# An antibody Fv against KhpA, one candidate at a time

The target is KhpA, a bacterial RNA-binding protein. The site in question spans a helical surface, a neighbouring strand and several loops.

Target sequence, possibly one domain of the protein: MAEHKDKEFVETIVQAIVSHPEDVKVERTVDEMGVLLTLHINQADMGYVIGRQGQTARSIRTLLKIVGAKNNARVNLKIYEPEGSMRPPRREDRREDTDTSVVDDLKI

Starting Fv sequences: VH: QVQLVQSGAEVKKPGASVKVSCKASGYTFTEFFMHWVRQAPGQGLEWMGYIDPEDGETKYNEKFRGKATMTSDTSASTAYMELSSLRSDDTAVYYCARGHYKDYIFFYWGQGTTVTVSS VL: DIVMTQSPSTLSASVGDRVTITCKASQDVLILLAWYQQKPGKAPKLLISDAKFLASGVPSRFSGSGSGTEFTLTISSLQPDDFATYFCQQYNTLPPTFGQGTKLEIK

The predicted pose of the binder on its target:
Amino acid sequence: MAEHKDKEFVETIVQAIVSHPEDVKVERTVDEMGVLLTLHINQADMGYVIGRQGQTARSIRTLLKIVGAKNNARVNLKIYEPEGSMRPPRREDRREDTDTSVVDDLKI
Amino acid sequence: QVQLVQSGAEVKKPGASVKVSCKASGYTFTEFFMHWVRQAPGQGLEWMGYIDPEDGETKYNEKFRGKATMTSDTSASTAYMELSSLRSDDTAVYYCARGHYKDYIFFYWGQGTTVTVSS
Amino acid sequence: DIVMTQSPSTLSASVGDRVTITCKASQDVLILLAWYQQKPGKAPKLLISDAKFLASGVPSRFSGSGSGTEFTLTISSLQPDDFATYFCQQYNTLPPTFGQGTKLEIK
Repeated sequence: MAEHKDKEFVETIVQAIVSHPEDVKVERTVDEMGVLLTLHINQADMGYVIGRQGQTARSIRTLLKIVGAKNNARVNLKIYEPEGSMRPPRREDRREDTDTSVVDDLKI
Repeated sequence: QVQLVQSGAEVKKPGASVKVSCKASGYTFTEFFMHWVRQAPGQGLEWMGYIDPEDGETKYNEKFRGKATMTSDTSASTAYMELSSLRSDDTAVYYCARGHYKDYIFFYWGQGTTVTVSS
Repeated sequence: DIVMTQSPSTLSASVGDRVTITCKASQDVLILLAWYQQKPGKAPKLLISDAKFLASGVPSRFSGSGSGTEFTLTISSLQPDDFATYFCQQYNTLPPTFGQGTKLEIK
């Protein structure tokens, strides 16, 4: 079966920014709300993928929706967090807006 | 089958408070945000905020900061919104709504709870 | 906040008509726009997400298009069940905001 462009995109982006790319796995499911990609990563990499105030994850989700639309699919991303996983905010100024992500804010 | 069932209509006097409930079923309650949306009579829809039942995190539309308090009870699969210091312009229908994972699109809606504030 | 402006505010049409409702955003919202239908006394119902994707169970006579600041909901052949109020919603910028609504009435 041909590869799914949405899944390949997430794998490529996430593998490029984490310290344990071999642990990156993406499960693709389809339901009444569209395509859901469930991303599994090494817990040590969670901060890189989520980013400050969730900025990195939100940026990935936005790009993924554009990639999905080009391939005629409504796509969303779930970042799997094992039970008891706690990700405190990295900075106190957490905000949800569209234009707070810059390359200098991405922690690698 | 996802269902959101809200508490019944409320009539309150100015200065009182009200707590609206939203009982969820048909899905894992802690997996999704629970949003609250208001519709004043003859007006459009306004997003009020969400609660994440997994950890209790809330985010409020600034317009409703200090007016609304969102909580949840994971053992009862129920979200709550309390409105304080009610005024006549708080008269509205209040909906709970759920989207996809950490999403701001509303696939499922409660039936709405009418709150009427009058003297 | 991003202001969503719908036009027209009220639209009269007959069964079988092609109907178009427009939603304009005060800022670029990419493709992150949804359309809802609401009948009197009922909760809104999602019709379209991400500008063009029909929600499950929504008839194919509904379609959405647009990106950036201007979006269109089209009903290709109006049915009696379609007389309702329609809202657009952007979710690119928080807080998510709705248009003021378009009431579709029978002529």

Binder residues are marked VH or VL and numbered sequentially along each chain. All structures and outcomes here are computed predictions, and none is confirmed by experiment. Each candidate is built on, and compared with, the best design so far, called the parent.

## CDR-L1 and the VH aromatics

Is VL L32I a predicted upgrade?

Result: No, more of a sidegrade. VL Leu32, in CDR-L1, rests against target Lys65, and isoleucine does the same. Either of these similarly sized side chains seems able to cover the lysine's hydrocarbon stem. New contacts elsewhere, including a hydrogen bond from VH His100 to target Arg74, bring no net benefit, and the parent stays.

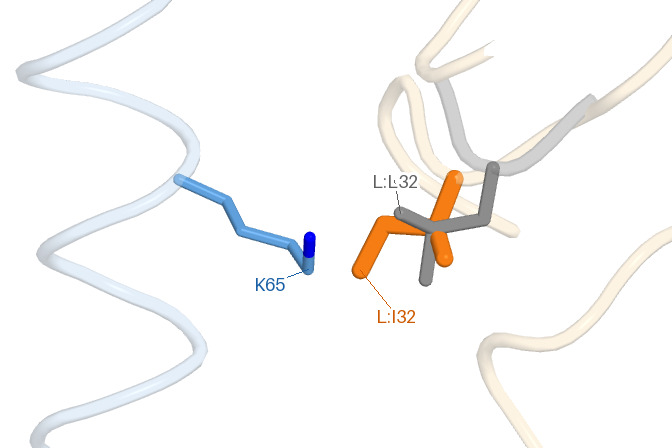
VL L32I beside target Lys65, with the old side chain gray, the new one orange and the target blue. Each close-up shows one of several predicted models, with close polar atoms joined by dashes; the discussion ignores those that don't recur across predictions.

Is VH F33W an upgrade over the parent for predicted binding?

Result: Yes, it's an upgrade. Neither phenylalanine nor tryptophan at this CDR-H1 position touches the target consistently, so direct contacts do not explain the gain. The pose shifts, and VL Asp50 loses its close packing against target Arg74. The larger ring may act indirectly, by changing how the binder's loops sit. VH F33W is carried forward.

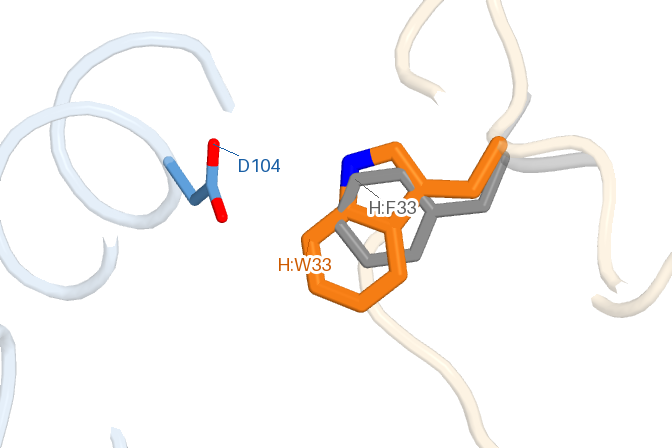
VH F33W with target Asp104, the old binder superimposed on the new pose.

Is VH F107T / VL L32F something I'd regret ordering, going by predicted binding?

Result: Probably; modelled binding gets far worse. VH Phe107, in CDR-H3, lies against target Met33 and Arg74, whereas threonine reaches only Met33. VL Phe32 keeps the contact with target Lys65 and adds Thr62. The pose shifts, and contacts gained elsewhere do not compensate. Removing a broad ring beside the arginine may be costly, as may adding bulk against the helix, but the two effects cannot be separated. Neither edit is kept.

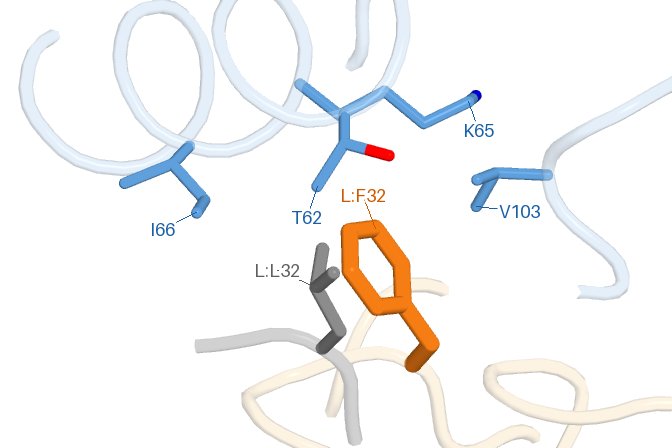
VL L32F with target Thr62, Lys65, Ile66 and Val103.

## CDR-L2 and the rim of the interface

Is VL S56V a predicted upgrade?

Result: No, more of a sidegrade. VL Ser56, in CDR-L2, only grazes target Glu32, while valine settles against it. A salt bridge also appears between VH Lys102 and target Glu81. Valine offers a carboxylate neither charge nor a hydrogen bond, which may be why the closer fit adds little. The parent stays.

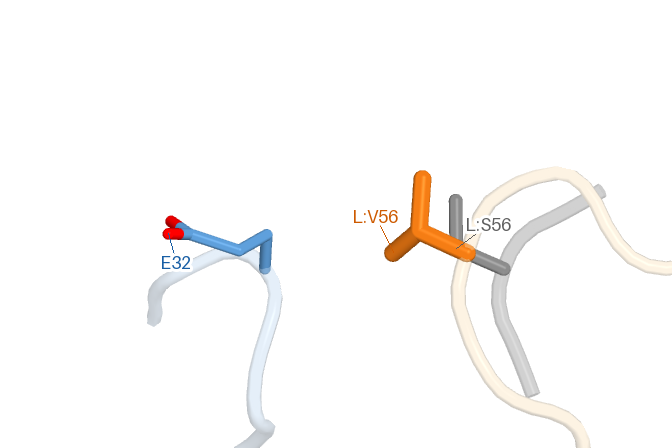
VL S56V beside target Glu32.

Is VH E57G an upgrade over the parent for predicted binding?

Result: No, it's a sideways move. In the parent, VH Glu57 of CDR-H2 merely brushes target Arg90, Arg91 and Glu92, and glycine retains a faint contact with Arg90. An acid that lies near arginines without pairing firmly seems to contribute little. The edit is not kept.

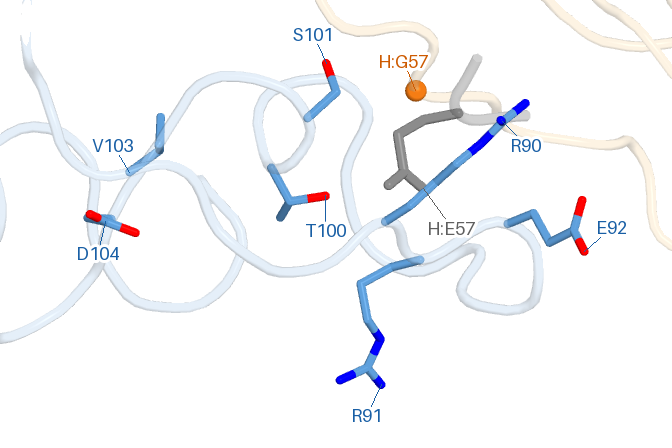
VH E57G with target residues including Arg90, Arg91 and Glu92.

Is VH W33Y / VL N92G something I'd regret ordering, going by predicted binding?

Result: Not really; modelled binding is about unchanged. VH Tyr33, like tryptophan, has no lasting contact with the target. In CDR-L3, VL Asn92 makes a backbone hydrogen bond to target Arg58, which disappears with glycine, and the pose shifts. Both edits may be mild, or their effects may cancel. The parent keeps VH Trp33 and VL Asn92.

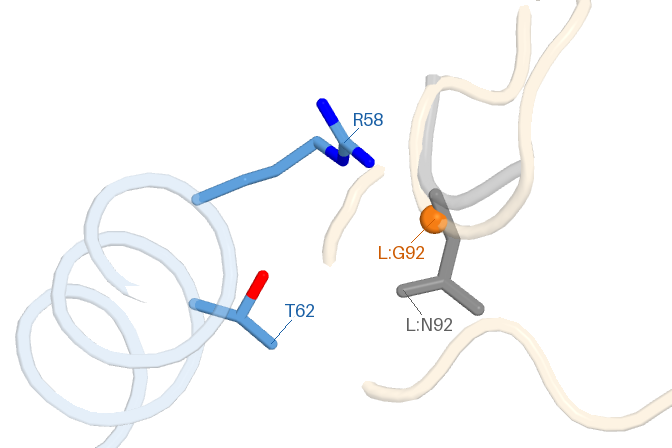
VL N92G with target Arg58 and Thr62.

Is VH E54D / VL F53S a predicted upgrade?

Result: No, a downgrade. VL Phe53, in CDR-L2, spreads across target Ala69, Asn72, Ala73 and Arg74, a patch that serine hardly reaches. In CDR-H2, VH Glu54 has no regular partner, while aspartate forms a salt bridge with target Arg87. VH Asp103 gains a bridge to target Lys65, but VH Lys102 comes close to the like charge of target Arg87. The lost aromatic cover plausibly outweighs the new bridges, although neither edit is tested alone. Both are dropped.

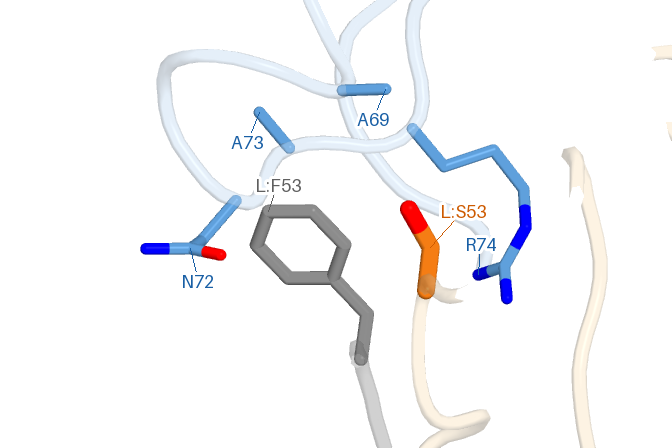
VL F53S with target Ala69, Asn72, Ala73 and Arg74.

## The CDR-H3 loop

Is VH D103L / VH Y108V an upgrade over the parent for predicted binding?

Result: No, it's a large downgrade. In the parent, VH Asp103 forms a salt bridge with target Arg74, and VH Tyr108 hydrogen-bonds to target Glu32. The candidate cannot be placed reliably on the target, so its contacts are unknown. Leucine and valine side chains can make neither polar interaction, which suggests that at least one of the two matters. The parent stays.

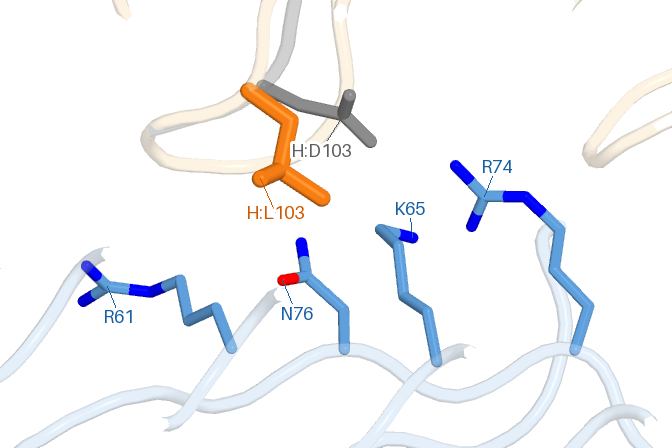
VH D103L, superimposed on the parent's pose, with target Arg61, Lys65, Arg74 and Asn76.

Is VH H100D something I'd regret ordering, going by predicted binding?

Result: No, it improves modelled binding. In the parent, VH His100 hydrogen-bonds to target Asp31 and leans on Met33 and Leu36. Aspartate gives up Asp31 and Leu36, keeps Met33, and fits against target Arg74 and Asn76, with a salt bridge to the first and a hydrogen bond to the second. VH Asp103 also gains a bridge to target Lys65. A short carboxylate appears well matched to a spot offering both a positive charge and an amide donor. VH H100D is carried forward.

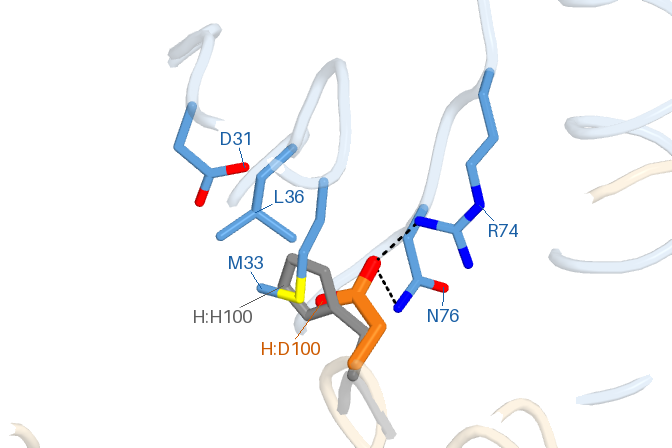
VH H100D with target Asp31, Met33, Leu36, Arg74 and Asn76.

Is VH D100E a predicted upgrade?

Result: No, a downgrade. Glutamate still touches target Met33 and Asn76, but it loses both the salt bridge to Arg74 and the hydrogen bond to Asn76. Since the charge is unchanged, the likely cause is the extra methylene, which would put the carboxylate out of register with its partners. VH Asp100 stays.

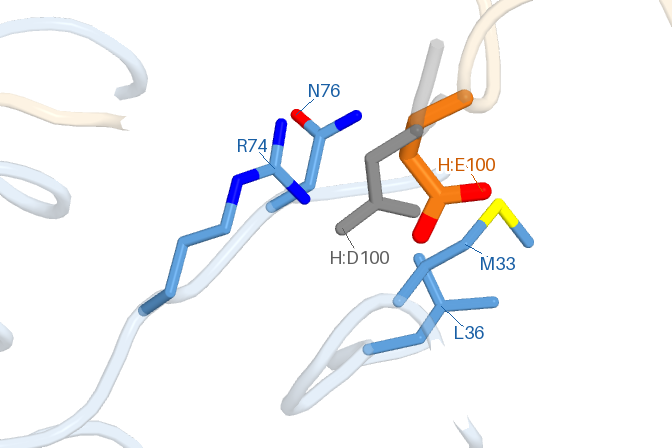
VH D100E with target Met33, Leu36, Arg74 and Asn76.

## The target helix and the surrounding loops

Is VL I31P an upgrade over the parent for predicted binding?

Result: No, it's a downgrade. VL Ile31, in CDR-L1, makes a hydrophobic contact with Ile66 on the target helix, and proline holds no stable contact. The pose shifts, and VL Leu94 comes away from target Arg58. Proline has less reach and restricts the backbone, so it may disturb the loop as well. The edit is dropped.

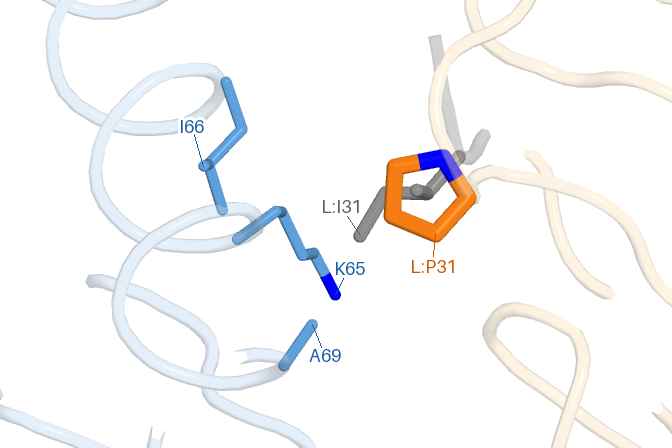
VL I31P with target Lys65, Ile66 and Ala69.

Is VH E54K / VH I105V something I'd regret ordering, going by predicted binding?

Result: No, it improves modelled binding. VH Glu54 has no consistent target contact, while lysine lightly touches target Glu81 and Met86. At VH position 105, in CDR-H3, isoleucine and valine both just skim target Arg74. A positive charge near Glu81 could help, but such faint contacts explain little, and neither edit can be credited alone. Both are carried forward.

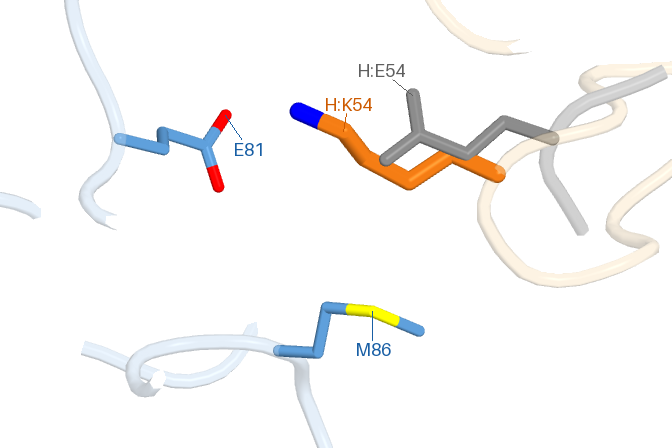
VH E54K with target Glu81 and Met86.

Is VH D103T / VL D50Y a predicted upgrade?

Result: No, a large downgrade. In the parent, VH Asp103 of CDR-H3 and VL Asp50 of CDR-L2 each form salt bridges with both target Lys65 and Arg74. The edits remove both charges and introduce a bulky ring, and no trustworthy pose emerges. Both candidates lacking VH Asp103 fare this way, which hints at its importance, though each carries a second edit. The parent stays.

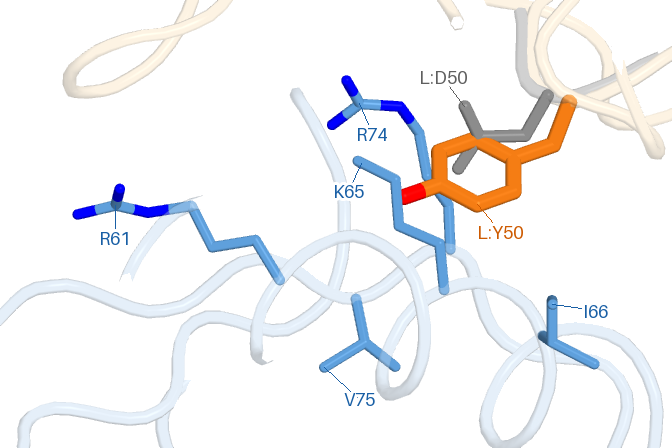
VL D50Y, superimposed on the parent's pose, with target Arg61, Lys65, Ile66, Arg74 and Val75.

Is VL L30D an upgrade over the parent for predicted binding?

Result: No, it's a large downgrade. VL Leu30, in CDR-L1, only brushes target Thr62 and Ile66, and aspartate keeps just the light touch on Thr62. The pose shifts, and VH Tyr101 loses its contact with target Leu77. The local changes seem too small to explain the loss. A charge may be poorly tolerated near the hydrophobic Ile66, or leucine may support the loop's shape. The edit is dropped.

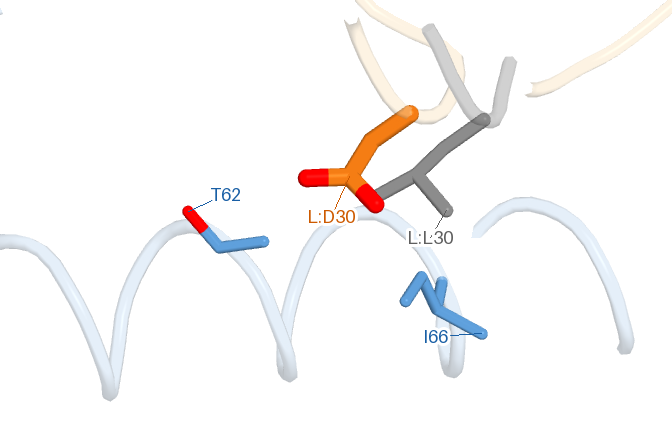
VL L30D with target Thr62 and Ile66.

Is VH D100I / VH Y108E something I'd regret ordering, going by predicted binding?

Result: Probably; modelled binding gets worse. VH Ile100 still sits against target Met33 and Asn76, but cannot reproduce aspartate's salt bridge to Arg74 or hydrogen bond to Asn76. VH Glu108 loses tyrosine's hydrogen bond to target Glu32, which may repel it. The pose shifts, and although VL Ile31 gains contact with target Ile66, other CDR-H3 interactions go: the backbone bond from VH Tyr101 to target Asn76, and both the VH Asp103 bridge and VH Phe107 packing at target Arg74. Either edit could be responsible, and neither is kept.

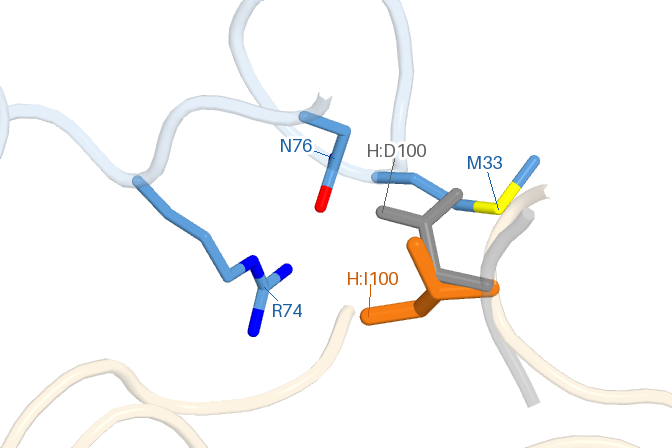
VH D100I with target Met33, Arg74 and Asn76.

## The whole interface

The best design overall carries VH F33W/E54K/H100D/I105V with an unchanged VL. It is predicted to bind far better than the start, and its interface is modelled with confidence.

Final Fv sequences: VH: QVQLVQSGAEVKKPGASVKVSCKASGYTFTEFWMHWVRQAPGQGLEWMGYIDPKDGETKYNEKFRGKATMTSDTSASTAYMELSSLRSDDTAVYYCARGDYKDYVFFYWGQGTTVTVSS VL: DIVMTQSPSTLSASVGDRVTITCKASQDVLILLAWYQQKPGKAPKLLISDAKFLASGVPSRFSGSGSGTEFTLTISSLQPDDFATYFCQQYNTLPPTFGQGTKLEIK

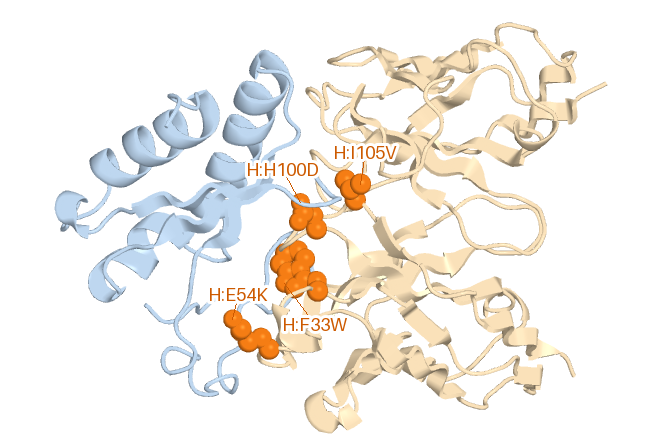
The final complex, with the target pale blue, the binder pale orange and side chains that differ from the start as orange spheres.

The predictions favor a binder that surrounds target Arg74 and Lys65 with short acids. VH Asp103 and VL Asp50 pair with both, while VH Asp100 links target Arg74 and Asn76. Length appears to matter at VH position 100, where aspartate does better than glutamate as well as histidine.

Around this charged centre, the favored design places aromatic rings: VH Phe107 against target Met33 and Arg74, VL Phe53 across target Ala69 and the following loop, VH Tyr101 along the target strand, and VH Tyr108 bonded to target Glu32. The evidence for these comes from modelled contacts and paired edits. Facing the helix, the predictions favor aliphatic side chains at VL positions 30 and 31, and accept leucine or isoleucine at 32. They also prefer tryptophan to phenylalanine at VH position 33, and favor VH Lys54 with VH Val105 as a pair, though none of these makes a firm target contact.

The edits to avoid, on these predictions, are those that neutralize the central acids, shrink the contacting rings, or put aspartate at VL position 30 or proline at VL position 31. Rim edits such as VL S56V and VH E57G are expected to change little.